Nanobody recognition of an XdhC family protein

Target, an XdhC family protein from a Chloroflexota bacterium: MNATSIYNEIQSSLKKGERIAIATVVKTVGAAPCGVGTKMVVRADGTTYGSFSGPNIDGRVAHEALQAIQEGRTYVTHFHMDADQGEAVGSCGATLEVFIEILRPEPRLILARPPPG

Starting nanobody: QVQLQESGGGLVQPGGSLRLSCIASGRTIDNYKVGWFRQVPGKERTFVSGINPNGSGTYYVNSVKGRFTISRDRAKNTVYLQMNSLKPEDTAVYYCAAYSTRSSTDYWGQGTQVTVSS

The site centred on a helical face of the target bearing Arg60, His63, Glu64, Leu66, Gln67 and Gln70, with strand residue His80 and loop residues Asp82, Gln85 and Glu87 nearby. All structures and outcomes here were computed, and none was measured. Numbering is sequential along each chain and follows no antibody scheme. Changed residues always belong to the binder, and their contact partners to the target.

1. The first design combined Lys33Pro/Gly50Arg/Tyr59Phe/Ser103Gly. Lys33 had formed a salt bridge with target Glu64 and Tyr59 a hydrogen bond with Glu71, while Gly50 and Ser103 grazed His63 and His80 respectively. The changes were predicted to hurt binding severely, and no reliable pose emerged. Lost polar bonds or crowding by arginine may have contributed, and the starting sequence remained the working design.

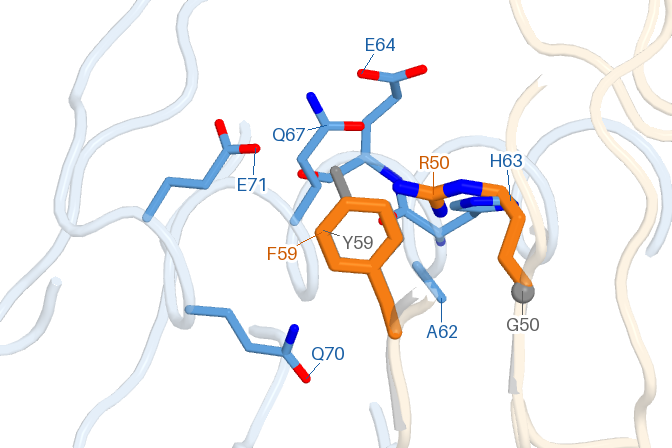
Tyr59Phe and Gly50Arg overlaid on the earlier pose, with old side chains gray, new ones orange and target residues, including His63 and Glu71, blue. The close-ups each come from a single predicted structure, whose polar contacts are dashed; the text counts only contacts that most of the models share.

2. Thr101Ile altered a CDR3 residue in light contact with target Glu64, His78 and His80. The variant was expected to keep about the same affinity and was not adopted. Isoleucine found no steady partner, and apparently little had been lost.

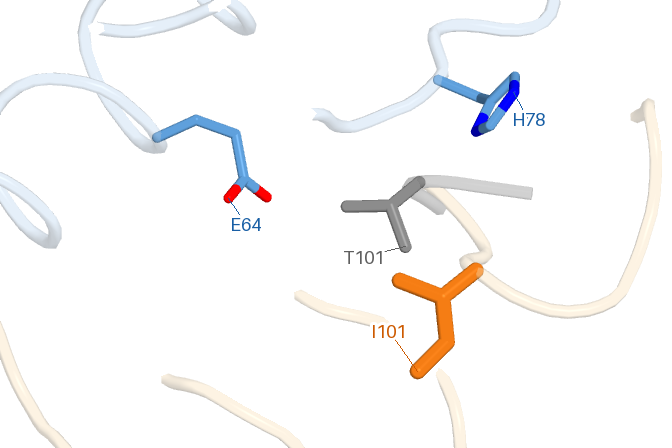
Thr101Ile beside target Glu64 and His78.

3. In Ser56Gly/Ser103Thr/Ser104Ile/Thr105His, Ser56 had lacked a partner, and the other three had brushed target His80 or Asp82. The mutations left predicted affinity about level and were set aside. Binder His105 gained a hydrogen bond to Asp82, with no evident net benefit.

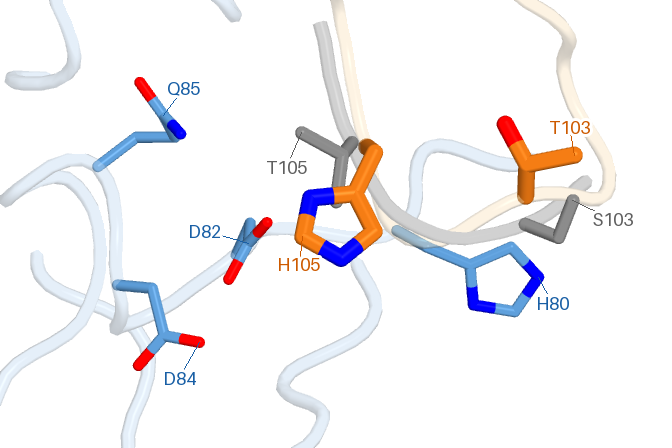
Ser103Thr and Thr105His near target His80 and Asp82.

4. Ile51Glu placed an acid at a CDR2 position that scarcely reached target His63. The change was predicted to hurt binding. That marginal contact persisted, so the interface offered no explanation, although a charge may have suited the nanobody's own packing poorly.

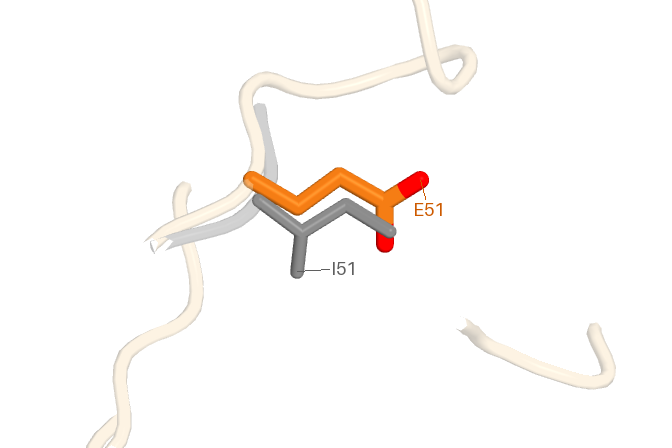
Ile51Glu, with no target residue close enough to draw.

5. Tyr59Val/Ser103Phe/Ser104Thr/Asp106Ser came next. Tyr59 had lain against target Gln67 and Gln70 and bonded to Glu71, and both serines had grazed His80. Asp106 had paired with target Arg60 but sat near the like charge of Glu87. The variant was expected to gain affinity and became the working design. Val59 reached His63 and Leu66 as well as both glutamines, Thr104 rested on His80, and Ser106 hydrogen-bonded to Glu87. Better helix packing and relief of repulsion plausibly outweighed the lost bonds.

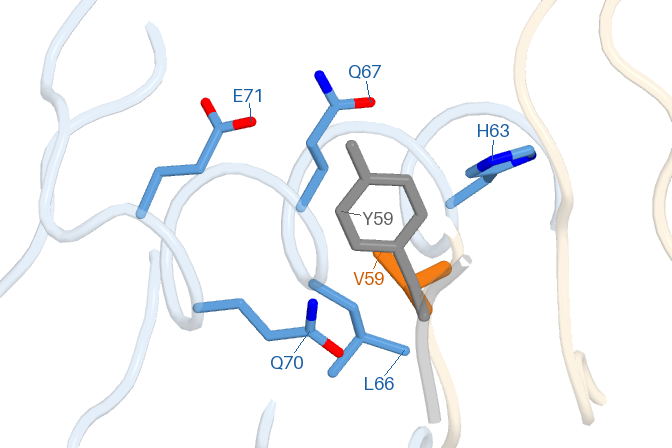
Tyr59Val against target His63, Leu66, Gln67 and Gln70.

6. Ser100Asn/Thr105His/Ser106Gly/Tyr107Trp replaced the serine bonded to target Glu87 and three lightly engaged CDR3 residues. The mutations compromised predicted affinity. His105 again bonded to Asp82, but the Glu87 bond disappeared, as did one from binder Arg45 to target Asn56, probably an unfavorable exchange.

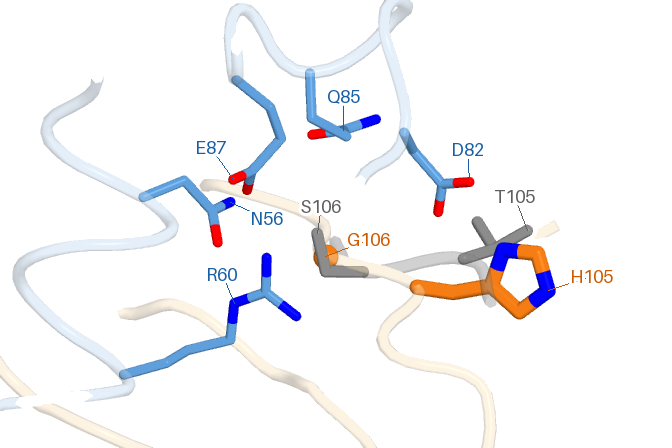
Ser106Gly and Thr105His near target Asn56, Asp82 and Glu87.

7. Pro53Ala changed a CDR2 residue with no lasting target contact. The change was predicted to help binding and was carried forward. Alanine had no partner either, but binder Glu44 now met target Pro55, while binder Phe47 left target Ala62. Removing the rigid ring may have let the nanobody settle differently.

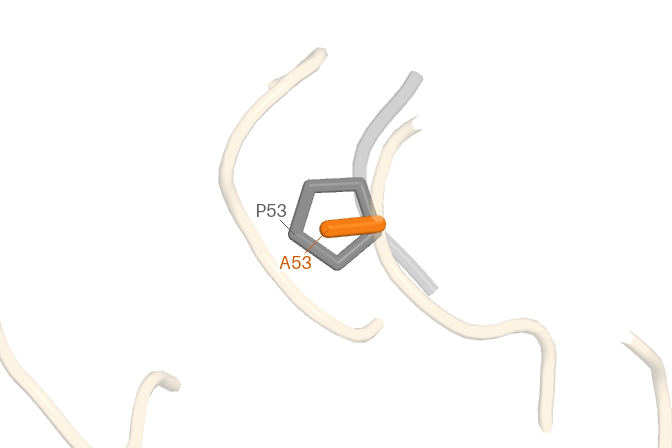
Pro53Ala, with no target residue within drawing range.

8. Gly57Asn/Thr58Ile/Tyr99Gly/Phe103Tyr spanned two loops. Tyr99 had pressed against target Arg60 and His63, hydrogen-bonding to the latter, and the Thr58 backbone had bonded to Gln70; the others made little or no contact. The variant was expected to lose much affinity, and its placement was uncertain. Removal of the Tyr99 side chain was a likely cause, though not an isolated one.

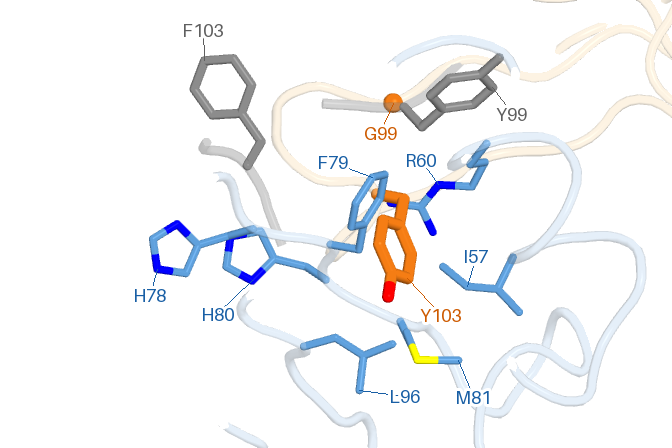
Phe103Tyr and Tyr99Gly overlaid on the earlier pose near target Arg60, His78 and His80.

9. Tyr32Leu replaced a CDR1 ring that had no steady partner on the target. The mutation lowered computed affinity. Leucine also lacked a partner, yet binder Ser106 lost its bond to target Glu87, suggesting that the tyrosine helped to position CDR3.

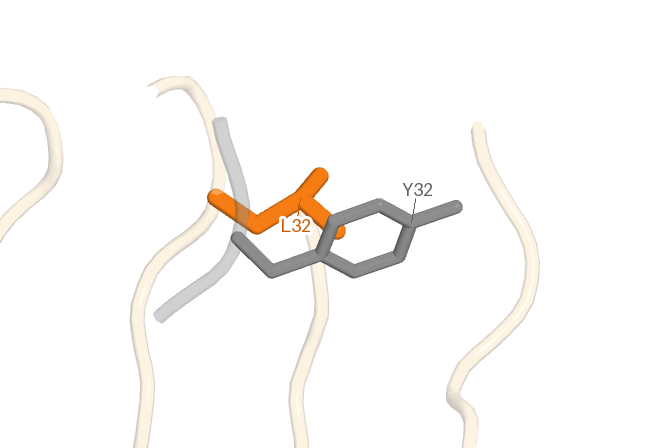
Tyr32Leu, with no target residue near enough to show.

10. Gly57Ser added a small side chain where CDR2 had made no stable contact. The change helped modelled binding and joined the working design. Ser57 lay against target Gln67, presumably extending the binder's hold along the helix.

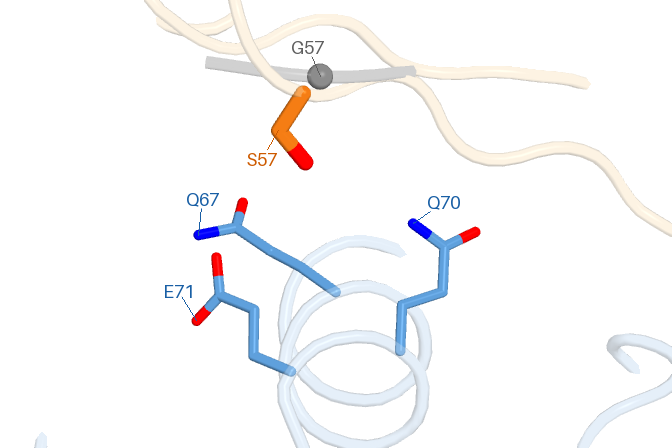
Gly57Ser beside target Gln67, Gln70 and Glu71.

11. Tyr99Phe removed only the hydroxyl from the residue that contacted target Arg60 and hydrogen-bonded to His63. The variant was predicted to suffer a large loss of affinity, with no dependable pose. A ring alone seemed insufficient, which pointed to the His63 hydrogen bond as an anchor.

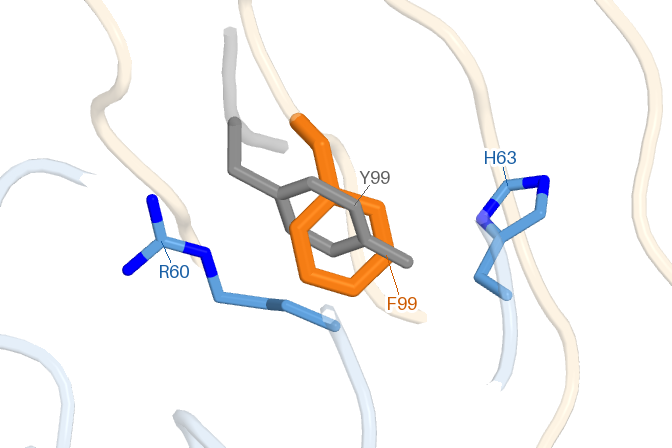
Tyr99Phe beside target Arg60 and His63.

12. Thr58Pro altered a residue whose backbone bonded to target Gln70. The mutation spared predicted affinity but was not retained. The backbone bond survived, consistent with a minor role for the side chain. Elsewhere, gains such as a bond from binder Ser57 to target Glu71 may have offset binder Val59 leaving target His63.

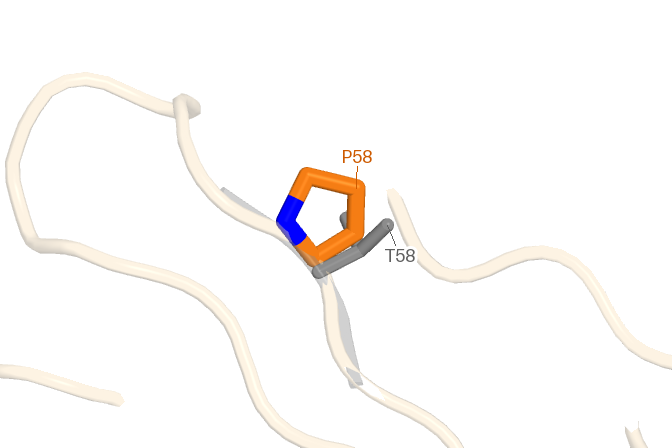
Thr58Pro, with no target residue close enough to appear.

13. Val59Tyr restored the original residue where valine touched target His63, Leu66 and Gln67. The change was predicted to hurt binding greatly. Tyrosine kept these partners and added Gln70, but despite other gains, binder Ser57 lost Gln67, Glu44 lost Pro55, and Arg45 lost its hydrogen bond to Asn56. The larger ring probably shifted the whole binder, which supported a role for valine in design 5.

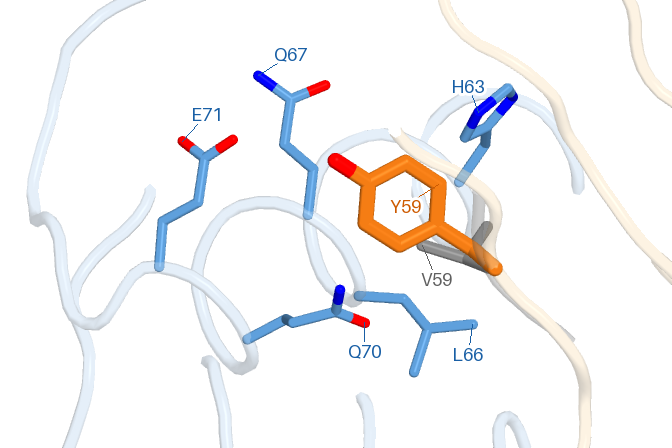
Val59Tyr against target His63, Leu66, Gln67 and Gln70.

14. In Gly50Thr/Arg102Gln/Thr104His/Ser106Asn, Gly50 had skimmed target His63, Arg102 and Thr104 had brushed His80, and Ser106 had bonded to Glu87. The variant was expected to lose affinity sharply and could not be placed reliably. Added bulk beside His63 was one possible cause.

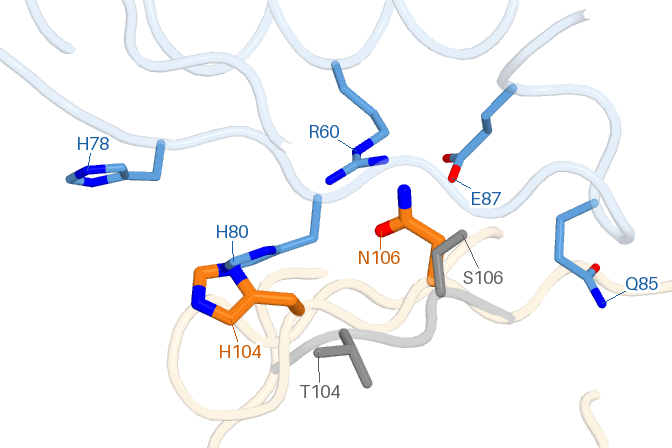
Ser106Asn and Thr104His overlaid on the earlier pose near target Arg60, His80 and Glu87.

15. Lys33Leu/Gly50Lys/Ser57Val/Phe103Pro replaced the lysine bonded to target Glu64 and Gln67, the serine resting on Gln67, and two residues grazing His63 and His80. The mutations severely compromised predicted affinity, leaving no trustworthy pose. As in design 1, loss of the salt bridge could not be separated from enlargement of position 50.

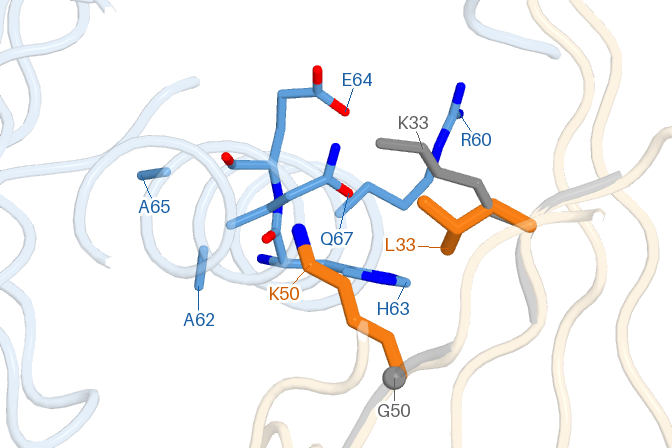
Lys33Leu and Gly50Lys overlaid on the earlier pose near target His63, Glu64 and Gln67.

16. Ser106Phe exchanged the serine bonded to target Glu87 for an aromatic residue. The change hurt modelled binding. Phe106 contacted Asn56 and Arg60 and made a backbone bond to Gln85, and binder residues 60 to 62 gained contacts. These apparently did not repay the lost hydrogen bonds to Glu87, from binder Lys33 to Gln67, and from binder Arg45 to Asn56.

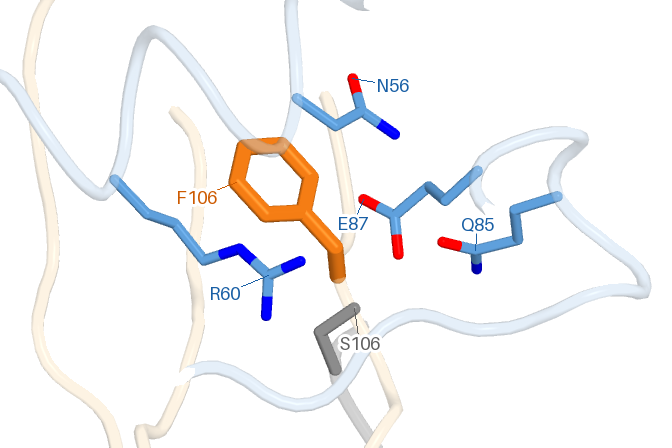
Ser106Phe among target Asn56, Arg60, Gln85 and Glu87.

17. Tyr99Ser/Thr101Ser/Ser106Gly/Tyr107Trp altered the hydrogen-bond partners of target His63, His80 and Glu87, along with a tyrosine grazing Gln85. The variant was expected to lose much of its affinity and had no settled pose. Serine at 99 was probably too short to stand in for tyrosine, though the other changes may have contributed.

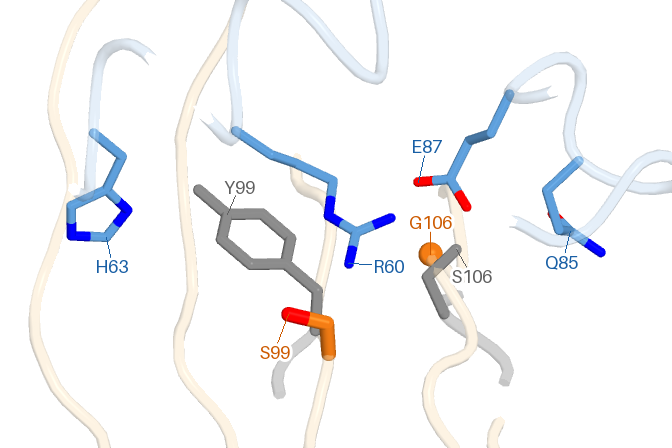
Ser106Gly and Tyr99Ser overlaid on the earlier pose near target Arg60, His63 and Glu87.

18. In Gly50Ser/Thr101Ser/Arg102Lys/Phe103Ala, Gly50 had lain near target His63, the Thr101 backbone had bonded to His80, and the other two had brushed that same histidine. The mutations cut predicted affinity steeply, and no reliable complex resulted. Even serine may have been too large at position 50, but a reshaped CDR3 was also possible.

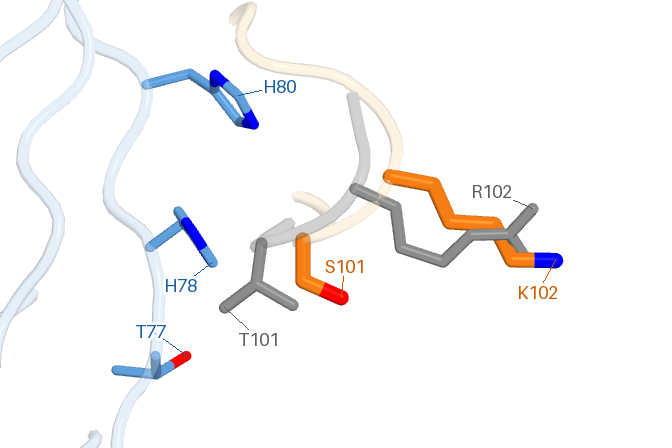
Thr101Ser and Arg102Lys overlaid on the earlier pose near target Thr77, His78 and His80.

19. Ser57Asn/Val59Thr/Tyr99Asn/Ser100Thr changed three residues covering the target helix from Arg60 to Gln67, and a serine lightly touching Arg60 and His80. The changes were predicted to hurt binding badly, leaving the pose unresolved. Loss of Tyr99 was again suspect, perhaps compounded by a polar group facing target Leu66.

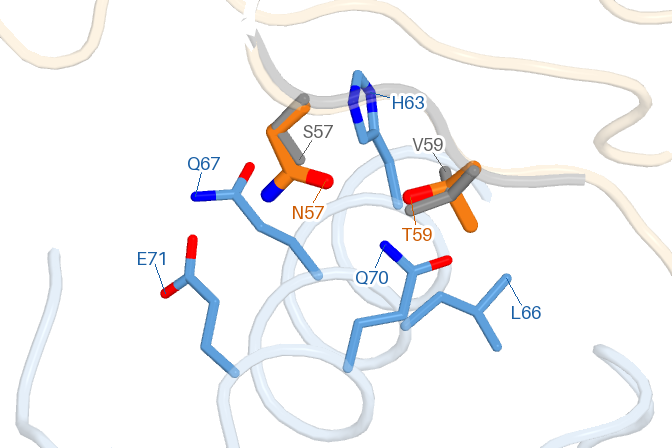
Val59Thr and Ser57Asn overlaid on the earlier pose near target His63, Leu66 and Gln67.

Design 10 was the best overall, carrying Pro53Ala/Gly57Ser/Tyr59Val/Ser103Phe/Ser104Thr/Asp106Ser. Its interface was modelled with confidence, and its predicted binding was far better than at the start.

Final nanobody: QVQLQESGGGLVQPGGSLRLSCIASGRTIDNYKVGWFRQVPGKERTFVSGINANGSSTVYVNSVKGRFTISRDRAKNTVYLQMNSLKPEDTAVYYCAAYSTRFTTSYWGQGTQVTVSS

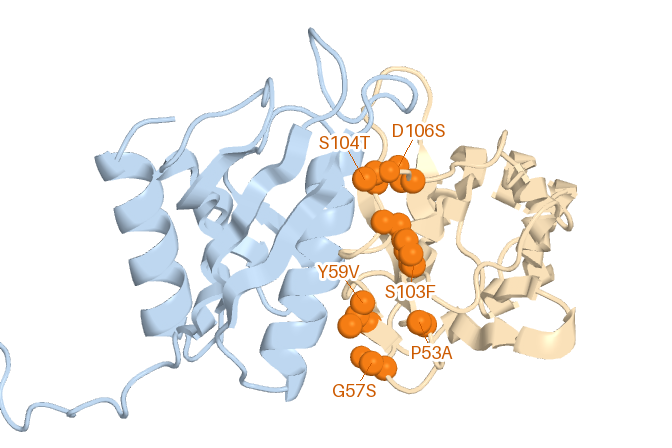
The final complex, with the target pale blue, the binder pale orange and side chains that differ from the start as orange spheres.

The predictions favored a close fit to the helix around target His63. On the binder, single changes supported tyrosine with its hydroxyl at 99, compact valine over tyrosine at 59, serine over glycine at 57, and small, polar serine over phenylalanine at 106, facing target Glu87. Away from the contact surface they favored Ala53 and Tyr32. Binder Lys33 supplied the salt bridge to target Glu64, while framework residues Phe37, Phe47 and Trp108 lay along the helix.

The predictions argued against bulky rings at 59 and 106, even where these made new contacts. Every design that replaced Lys33 or enlarged Gly50 also fared far worse, so keeping both appeared prudent, although neither was changed alone.